Q: What is the target?

A: Phosphoribosyl-AMP cyclohydrolase from Caulobacter sp., an enzyme of histidine biosynthesis. The binder is a 71-residue minibinder with two helices. All complexes here are modeled, so structures and outcomes alike are predictions, not measurements.

Q: The target sequence is: MTVSSIFPPAADKTALERGAAIMPRFDANGLVAAIAQHADTGEILMFAWMNDEALKLTLDTGIAHYFSRSRNSLWKKGETSGQLQIVTELRIDCDQDAVLIKVRPQGDGGACHVGFRSCFYRVWENGALVEREA

The starting binder is: GEEEEEEEEEEEQEIINSLESWRAKANRNLAKKYSDKEYEEIVEYQYKLVEEVKEEFKKRRLKRRLKRKKQ

Structure prediction before any mutation:
């Protein structure tokens, strides 16, 4: 668990689970899990990570920001294409180490860089991964 | 068609309205949390992002107009 200068640590379990303050429990790498869900259809679009800055910017702007572990940097979806994810609702889980964000992805651009609507475009079937869009 | 274009433009406006509403709610809390410099920086960034969304919508509208001319 990594302490954030942006978000206060929880004082106790009651504050963490029942309090009104957002007090994310960042992991050893300073990250919380982020699940993006389509605001209109309910489809799960992608799984990603947020550090404290990404979460702060998401909350302050209503545009989804994430942290790339491979590039060790902040990013937002559609940064080069302009196809941003507009957040309509942000939820945090009971022990505050994962967020669920409901987003409206822009245009025909999918959540996935490969081109699919969702990054979960392969199903495990008969011992192999098969591409199948939901 | 003209009805599909109208529906798309209405959806685009709903997205802009939603983002403006989010921004308004966020800003009420930001003034309490941040220094004046930090507040000015995030507000400027918010406007930049809204402009990026609007610019994307302009591009989509242009593509639709060009597609119609080819028909």
């Amino acid at each position: 668990m990594t302490v954030s200068s942006i978000f206060p640590p929880a004082a106790d379990k009651t504050a963490l689970e029942r309090g009104a303050a957002i007090m994310p429990r960042f992991d050893a790498n300073g990250l919380v899990a982020a699940i993006a869900q389509h605001a209109d259809t309910g489809e799960i679009l992608m799984f990603a990570w947020m550090n404290d800055e990404a979460l702060k910017l998401t909350l302050d702007t209503g545009i989804a920001h994430y942290f790339s572990r491979s590039r060790n940097s902040l990013w937002k979806k559609g940064e080069t294409s302009g196809q941003l994810q507009i957040v309509t609702e942000l939820r945090i889980d009971c022990d505050q180490d994962a967020v669920l964000i409901k987003v409206r992805p822009q245009g025909d651009g999918g959540a996935c860089h490969v081109g699919f609507r969702s990054c979960f475009y392969r199903v495990w079937e008969n011992g192999a991964l098969v591409e199948r869009e939901a | 068609g003209e009805e599909e274009e109208e529906e798309e433009e209405e959806e685009e406006q709903e997205i802009i309205n939603s983002l403006e509403s989010w921004r308004a709610k966020a800003n009420r809390n930001l003034a309490k949390k941040y220094s004046d410099k930090e507040y000015e920086e995030i507000v400027e960034y918010q406007y930049k992002l809204v402009e990026e969304v609007k610019e994307e919508f302009k591009k989509r509208r242009l593509k639709r107009r060009l597609k119609r001319k080819k028909q």

Where do they meet?

A: On a target surface spanning the helix from Lys56 to Thr61, the loop after it, and strand residues including Ile86, Thr88 and Gln106. Each round is compared with the incumbent, the best design so far.

Q: The first round makes Glu14Ile, Trp22Tyr and Ile42Val. Glu14 has no steady contact. Trp22 hydrogen-bonds to the backbone of target Leu59 and packs against Gly62, Val87 and Thr88, while Ile42 meets target Asp60. Would I regret ordering this?

A: Probably; predicted binding gets far worse, with no reliable placement on the target. Tyrosine may not reproduce the indole's shape and hydrogen bond, though no substitution is isolated.

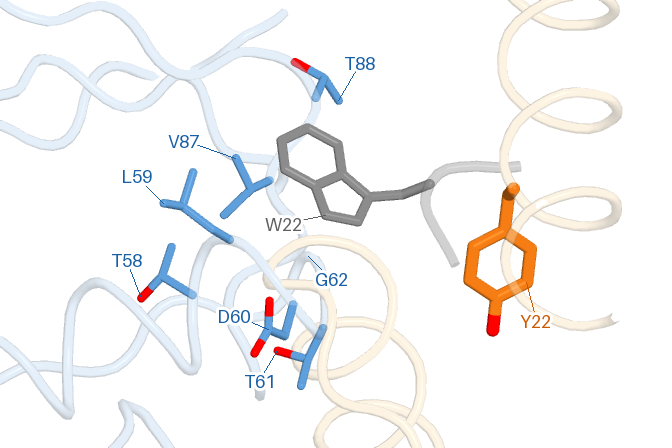
Trp22Tyr overlaid on the earlier pose near target Leu59, Val87 and Thr88, with the old side chain gray, the new orange and target residues blue. Only one of the repeated predictions is pictured each time, with dashes for its possible hydrogen bonds; the text goes by what most predictions agree on, which may be fewer bonds.

Q: Next are Glu14Asp, Leu19Phe and Gln46Arg. Leu19 rests on target Ile63 and Ile86; Gln46 touches target Thr61 and hydrogen-bonds to Asp60's backbone. Would this variant lose grip?

A: Yes, its predicted grip loosens greatly, leaving its pose uncertain. Both larger side chains could crowd closely fitted positions.

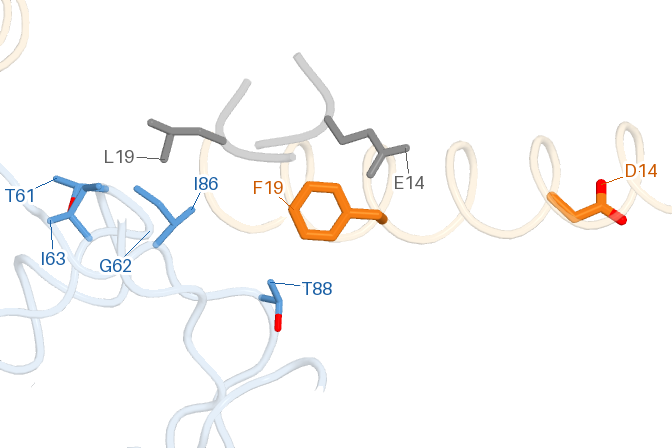
Leu19Phe and Glu14Asp overlaid on the earlier pose, with target Ile63 and Ile86.

Q: Binder Arg60 only grazes target Gly107. Does Arg60Tyr help or hurt?

A: It hurts predicted binding, and no dependable pose emerges. A rigid ring may fit this edge poorly, but so faint a contact explains little.

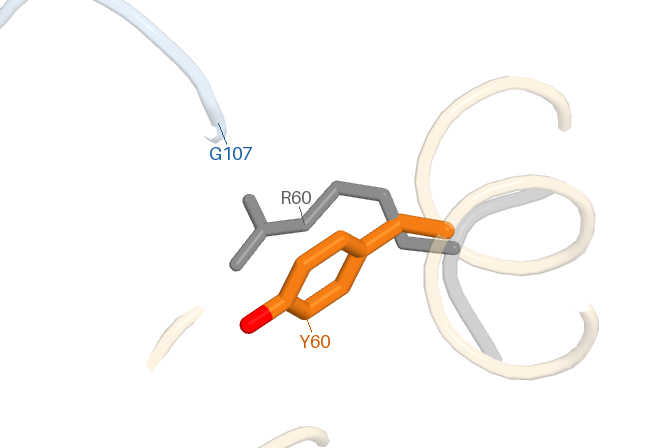
Arg60Tyr overlaid on the earlier pose beside target Gly107.

Q: Take Ala26Arg, Leu30Asn, Leu49Ile and Lys67Ala. Ala26 sits against target Asp60, which Leu30 brushes. Leu49 contacts target Thr61, Ile63 and Lys76; Lys67 has no steady partner. Would you expect a looser hold?

A: Yes, much looser, and the model cannot settle on a placement. Arginine may not fit alanine's space, or isoleucine's branching may disturb the packing.

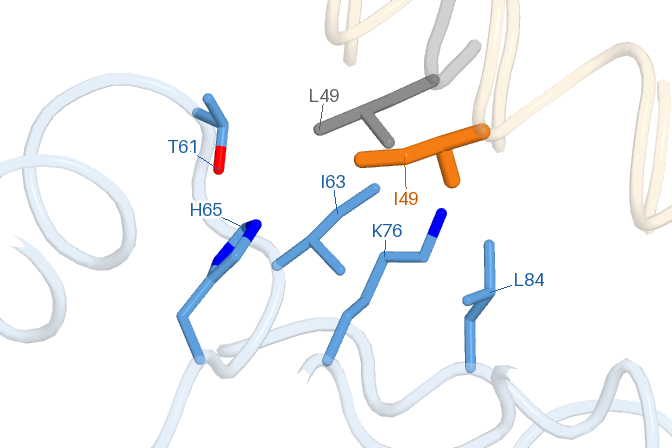
Leu49Ile with target Thr61, Ile63 and Lys76.

Q: Binder Phe57 packs against target Gln106. Could Phe57Gln weaken the interaction?

A: Unlikely; it should strengthen it greatly, and this becomes the incumbent. Gln57 only skims target Gln106, while binder Tyr34 gains contact with target Ile6. A flexible chain may suit this polar edge better than a ring, though the contacts hardly explain so large a gain.

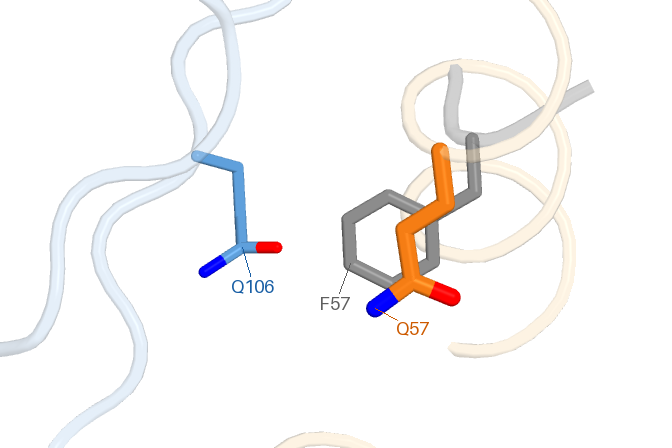
Phe57Gln beside target Gln106.

Q: Now Leu19Gln, Ala26Lys and Glu52Arg. Leu19 covers target Gly62, Ile63 and Ile86, Ala26 meets target Asp60, and Glu52 forms a salt bridge with target Lys76. Would I regret this order?

A: Probably; binding is predicted to fall sharply, with no trustworthy pose. Plausible causes include a polar group on a hydrophobic patch and a positive charge facing lysine.

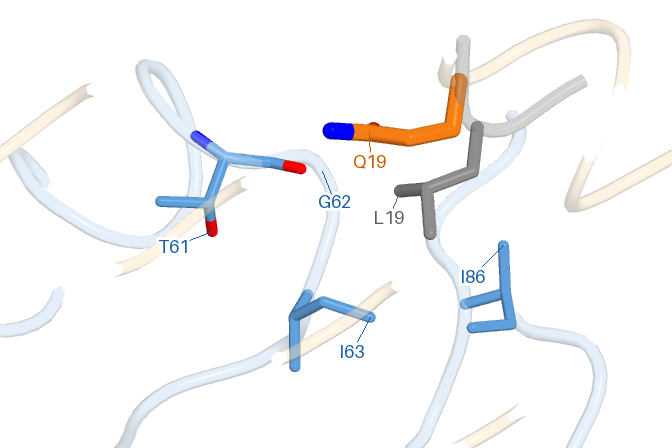
Leu19Gln overlaid on the earlier pose near target Ile63 and Ile86.

Q: Consider Ser18Thr, Tyr45Val, Leu49Lys and Val53Ile. Ser18 grazes target Thr88 and Arg104. Tyr45 lies against target Leu57 and Thr61 and hydrogen-bonds to His65. Leu49 meets target Thr61, Ile63 and Lys76, and Val53 meets Gln106. Would the grip loosen?

A: Yes, drastically in the prediction, which finds no convincing arrangement. Valine lacks tyrosine's reach and hydroxyl, and the new lysine may be repelled by target Lys76.

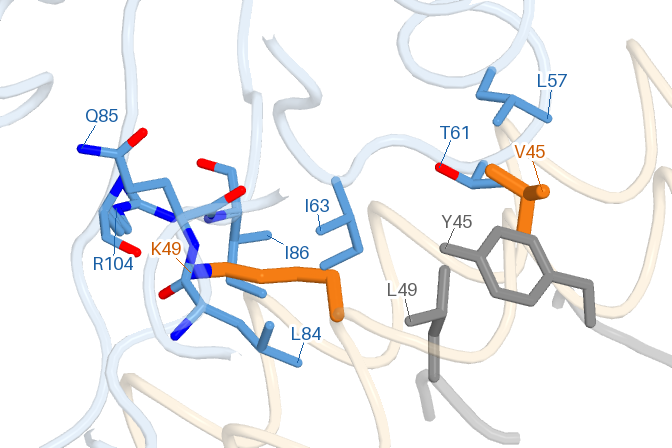
Leu49Lys and Tyr45Val overlaid on the earlier pose near target Leu57, Thr61 and Ile63.

Q: Then come Ala26Arg, Ile42Asn, Gln46Thr and Glu52Tyr. The first three positions contact target Asp60, Gln46 through a backbone hydrogen bond, and Glu52 pairs with target Lys76. Help or hurt?

A: They hurt predicted binding badly, and the pose is unresolved. Disturbing the cluster around Asp60 while removing a salt bridge may be too much at once.

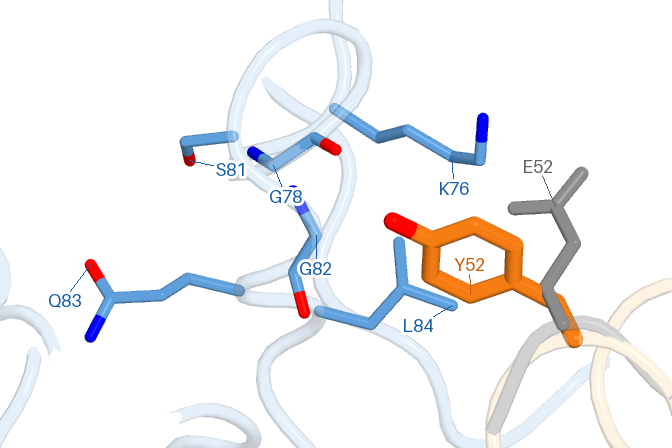
Glu52Tyr overlaid on the earlier pose near target Lys76 and Leu84.

Q: What about Trp22Gly, Tyr45Thr and Glu56Thr? The aromatics hydrogen-bond to target Leu59 and His65, respectively, and Glu56 touches target Gly82 and Gln106. Do you expect the hold to loosen?

A: Yes, severely, with no credible docking. Losing both rings probably strips away much of the packing, and glycine also tends to destabilize helices.

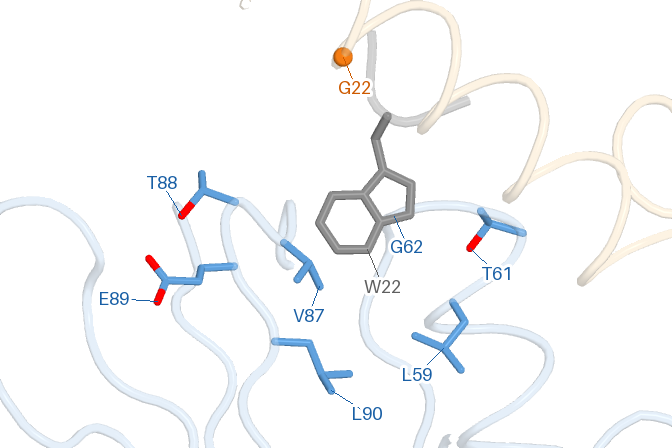
Trp22Gly overlaid on the earlier pose near target Leu59, Val87 and Thr88.

Q: Binder Arg23 has no steady target contact. Could Arg23Gln weaken the interaction?

A: Unlikely; it should strengthen it, and the variant takes over as incumbent. Gln23 packs against target Thr61 and hydrogen-bonds to its backbone, while binder Val53 gains target Ile86. The shorter, neutral amide seems well placed to reach that backbone.

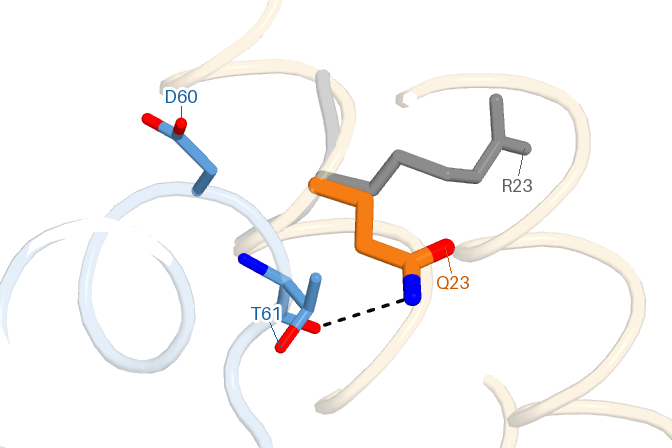
Arg23Gln beside target Asp60 and Thr61.

Q: Binder Leu30 just brushes target Asp60. Is Leu30Phe something I'd regret ordering?

A: Not really; predicted binding is about unchanged, and the incumbent stays. The ring makes equally faint contact, suggesting that its bulk lies mostly outside the interface.

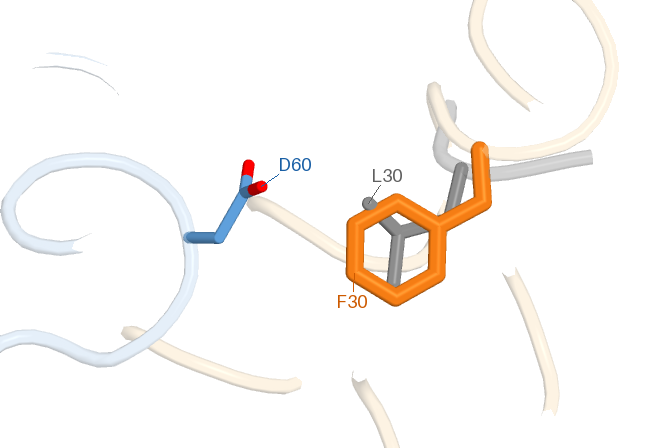
Leu30Phe beside target Asp60.

Q: Next, Lys33Ile, Tyr34Asp, Tyr45Phe and Glu52Gln. Lys33 has no steady partner. Tyr34 touches target Ile6 and Lys56 and hydrogen-bonds to Asp60. Tyr45 bonds to target His65, and Glu52 now grazes target Lys76 and Leu84. Would this lose grip?

A: Yes, the modeled grip becomes far weaker and the placement unreliable. Both tyrosine hydroxyls disappear, and the new aspartate could repel target Asp60.

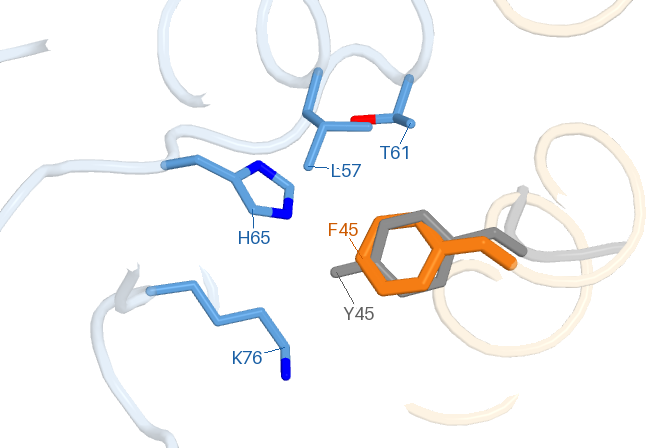
Tyr45Phe overlaid on the earlier pose near target Thr61 and His65.

Q: Try Glu12Asp, Ser18Glu, Glu20Leu and Glu56Ile. Glu12 and Glu20 lack steady contacts, Ser18 skims target Thr88, and Glu56 lies against target Gly82 and Gly107. Do they help or hurt?

A: They help predicted binding, and all four enter the incumbent. Glu18 forms a salt bridge with target Arg104, and Ile56 packs against target Gly82, Leu84 and Gln106. Binder Gln57 gains a hydrogen bond to Gln106, while binder Arg60 loses its packing on Gly107. Asp12 and Leu20 make no steady contact. The charge pair and hydrophobic packing are likely contributors, but neither is tested alone.

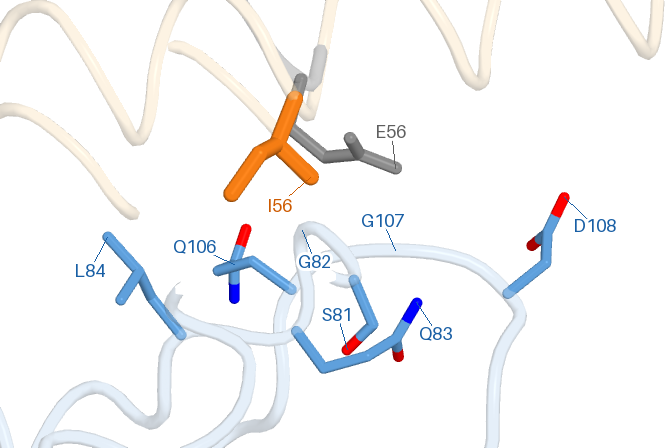
Glu56Ile with target Gly82, Leu84 and Gln106.

Q: Binder Arg60 now grazes target Asp108. Would you expect Arg60Gln to loosen the hold?

A: No, the predicted hold is about the same, so the incumbent remains. Gln60 settles against target Gly107, apparently trading one minor contact for another.

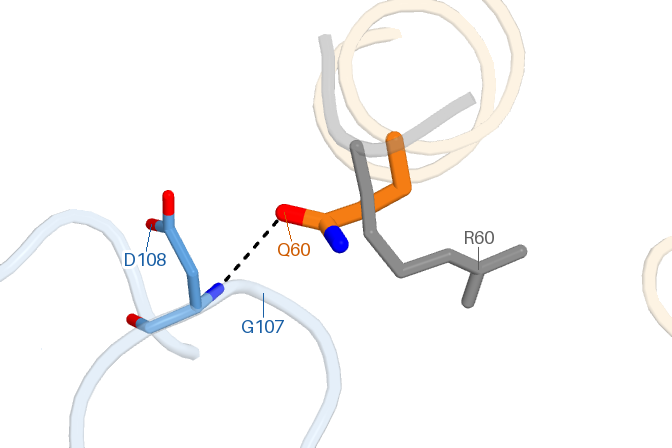
Arg60Gln near target Gly107 and Asp108.

Q: Now Ala26Ile, Leu49Asn, Val53Pro and Ile56Glu. On the target, Ala26 touches Asp60; Leu49 touches Thr61, Ile63 and Lys76; Val53 touches Ile86 and Gln106; and Ile56 touches Gly82, Leu84 and Gln106. Could these weaken the interaction?

A: Yes, they likely weaken it greatly, and no clear pose survives. Proline may kink the second helix, while the polar replacements give up hydrophobic packing.

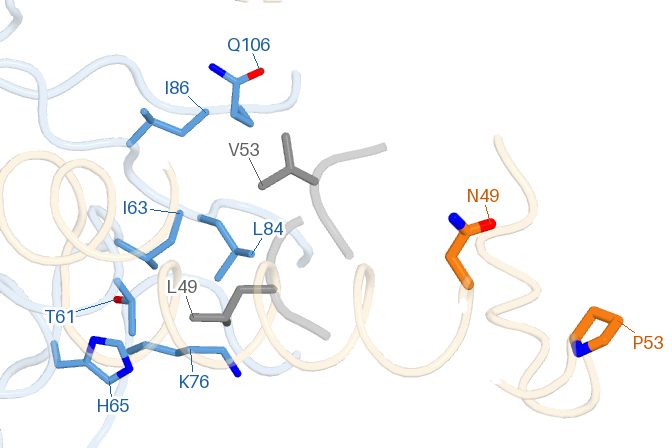
Leu49Asn and Val53Pro overlaid on the earlier pose near target Ile63, Ile86 and Gln106.

Q: Binder Glu7 makes no steady contact. Would I regret ordering Glu7Lys?

A: Not really; predicted binding hardly moves, and the incumbent is kept. Binder Val53 picks up target Leu84, but Lys7 finds no partner, probably lying too far away for its charge to matter.

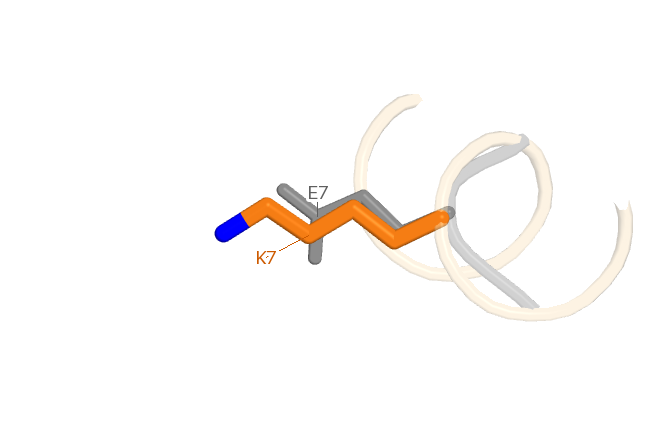
Glu7Lys, with no target residue close enough to draw.

Q: Take Asp12Glu, Ser21Lys and Gln23Ile. Of these, only Gln23 steadily contacts the target, hydrogen-bonding to Thr61's backbone. Would the variant lose grip?

A: Yes, its predicted grip loosens. Ile23 only brushes Thr61, and the other two still lack partners. Binder Gln57 loses its bond to target Gln106, although binder Ile56 and Arg60 gain packing on target Gln83 and Gly107. The lost hydrogen bonds may be responsible, consistent with the earlier benefit of Gln23.

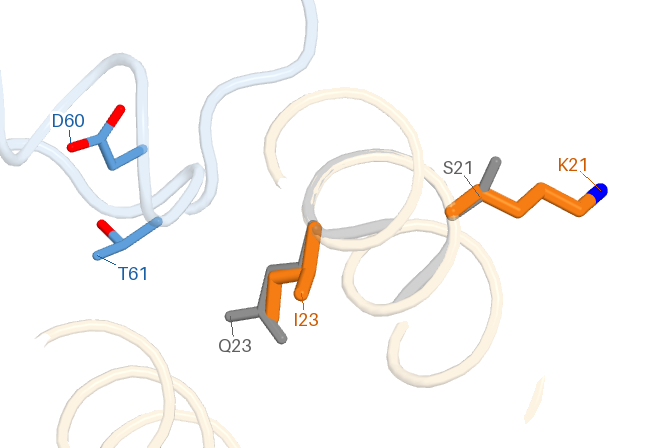
Gln23Ile and Ser21Lys, with target Asp60 and Thr61.

Q: Consider Leu30Ala, Gln57Met and Arg60Gln. Leu30 grazes target Asp60, Gln57 hydrogen-bonds to target Gln106, and Arg60 skims target Asp108. Help or hurt?

A: They help in the prediction, and all three join the incumbent. Gln60 packs against target Gly107 and hydrogen-bonds to its backbone, and binder Ile42 regains target Asp60. Ala30 has no steady contact, and Met57 only brushes Gln106. Since Arg60Gln alone changed little, the gain seems to depend on one or both of the other substitutions.

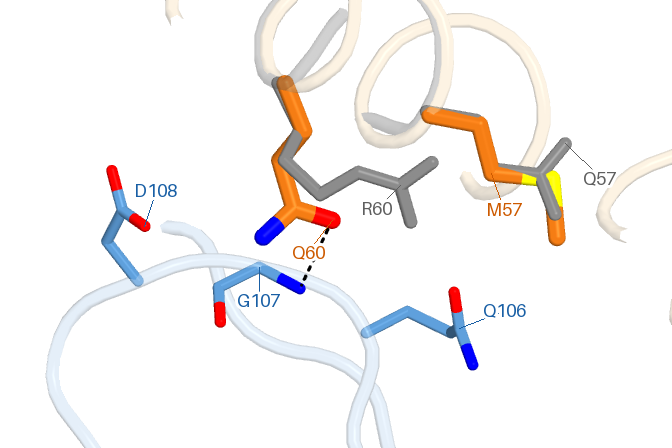
Arg60Gln and Gln57Met near target Gln106, Gly107 and Asp108.

Q: Binder Met57 lightly touches target Gln106. Would you expect Met57Thr to loosen the hold?

A: Yes, it is expected to loosen, so Met57 stays. Thr57 touches Gln106 just as lightly, and binder Ile15 gains contact there, so contacts do not explain the loss. Threonine's lower helix propensity might.

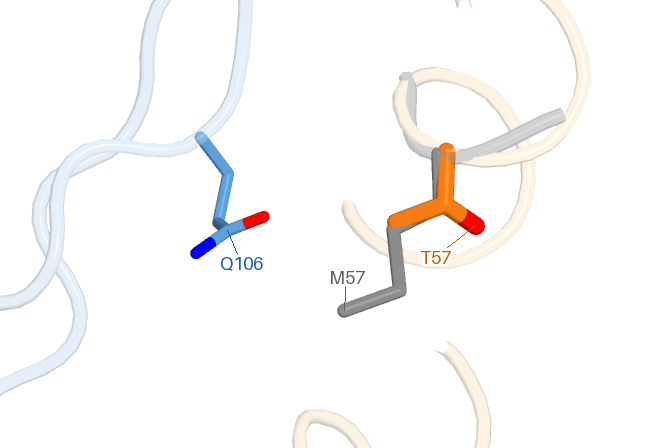
Met57Thr beside target Gln106.

Q: Which design is best overall?

A: The incumbent carrying Glu12Asp, Ser18Glu, Glu20Leu, Arg23Gln, Leu30Ala, Glu56Ile, Phe57Met and Arg60Gln. Its interface is confidently modeled, and it is predicted to bind far better than the start.

Its sequence is: GEEEEEEEEEEDQEIINELLSWQAKANRNAAKKYSDKEYEEIVEYQYKLVEEVKEIMKKQRLKRRLKRKKQ

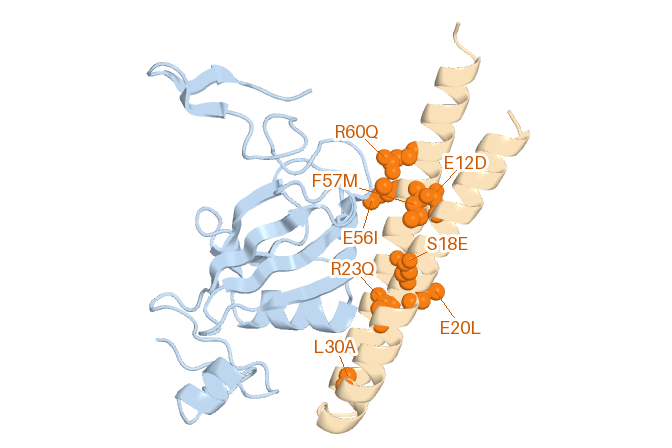
The final complex, with the target pale blue, the binder pale orange and side chains that differ from the start as orange spheres.

Q: What does this target want from a binder?

A: The predictions favor keeping the aromatics that both pack and hydrogen-bond: binder Trp22, Tyr34 and Tyr45, at target Leu59, Asp60 and His65. They favor aliphatic side chains at binder positions 19, 49, 53 and 56 over target Ile63, Leu84 and Ile86, with a small Ala26 and Ile42 against target Asp60.

Glutamines at binder positions 23, 46 and 60 reach the target's backbone. Binder Glu18, Glu52 and Lys63 pair with target Arg104, Lys76 and Asp108. Position 57 fares best with a flexible, unbranched chain, while positions 7 and 30 appear tolerant.

The clearest things to avoid are phenylalanine or threonine at binder position 57 and tyrosine at 60. The predictions also disfavor shrinking the aromatics, enlarging Ala26, making the central leucines polar or putting proline in a helix, though those warnings rest on combined substitutions whose separate effects remain unknown.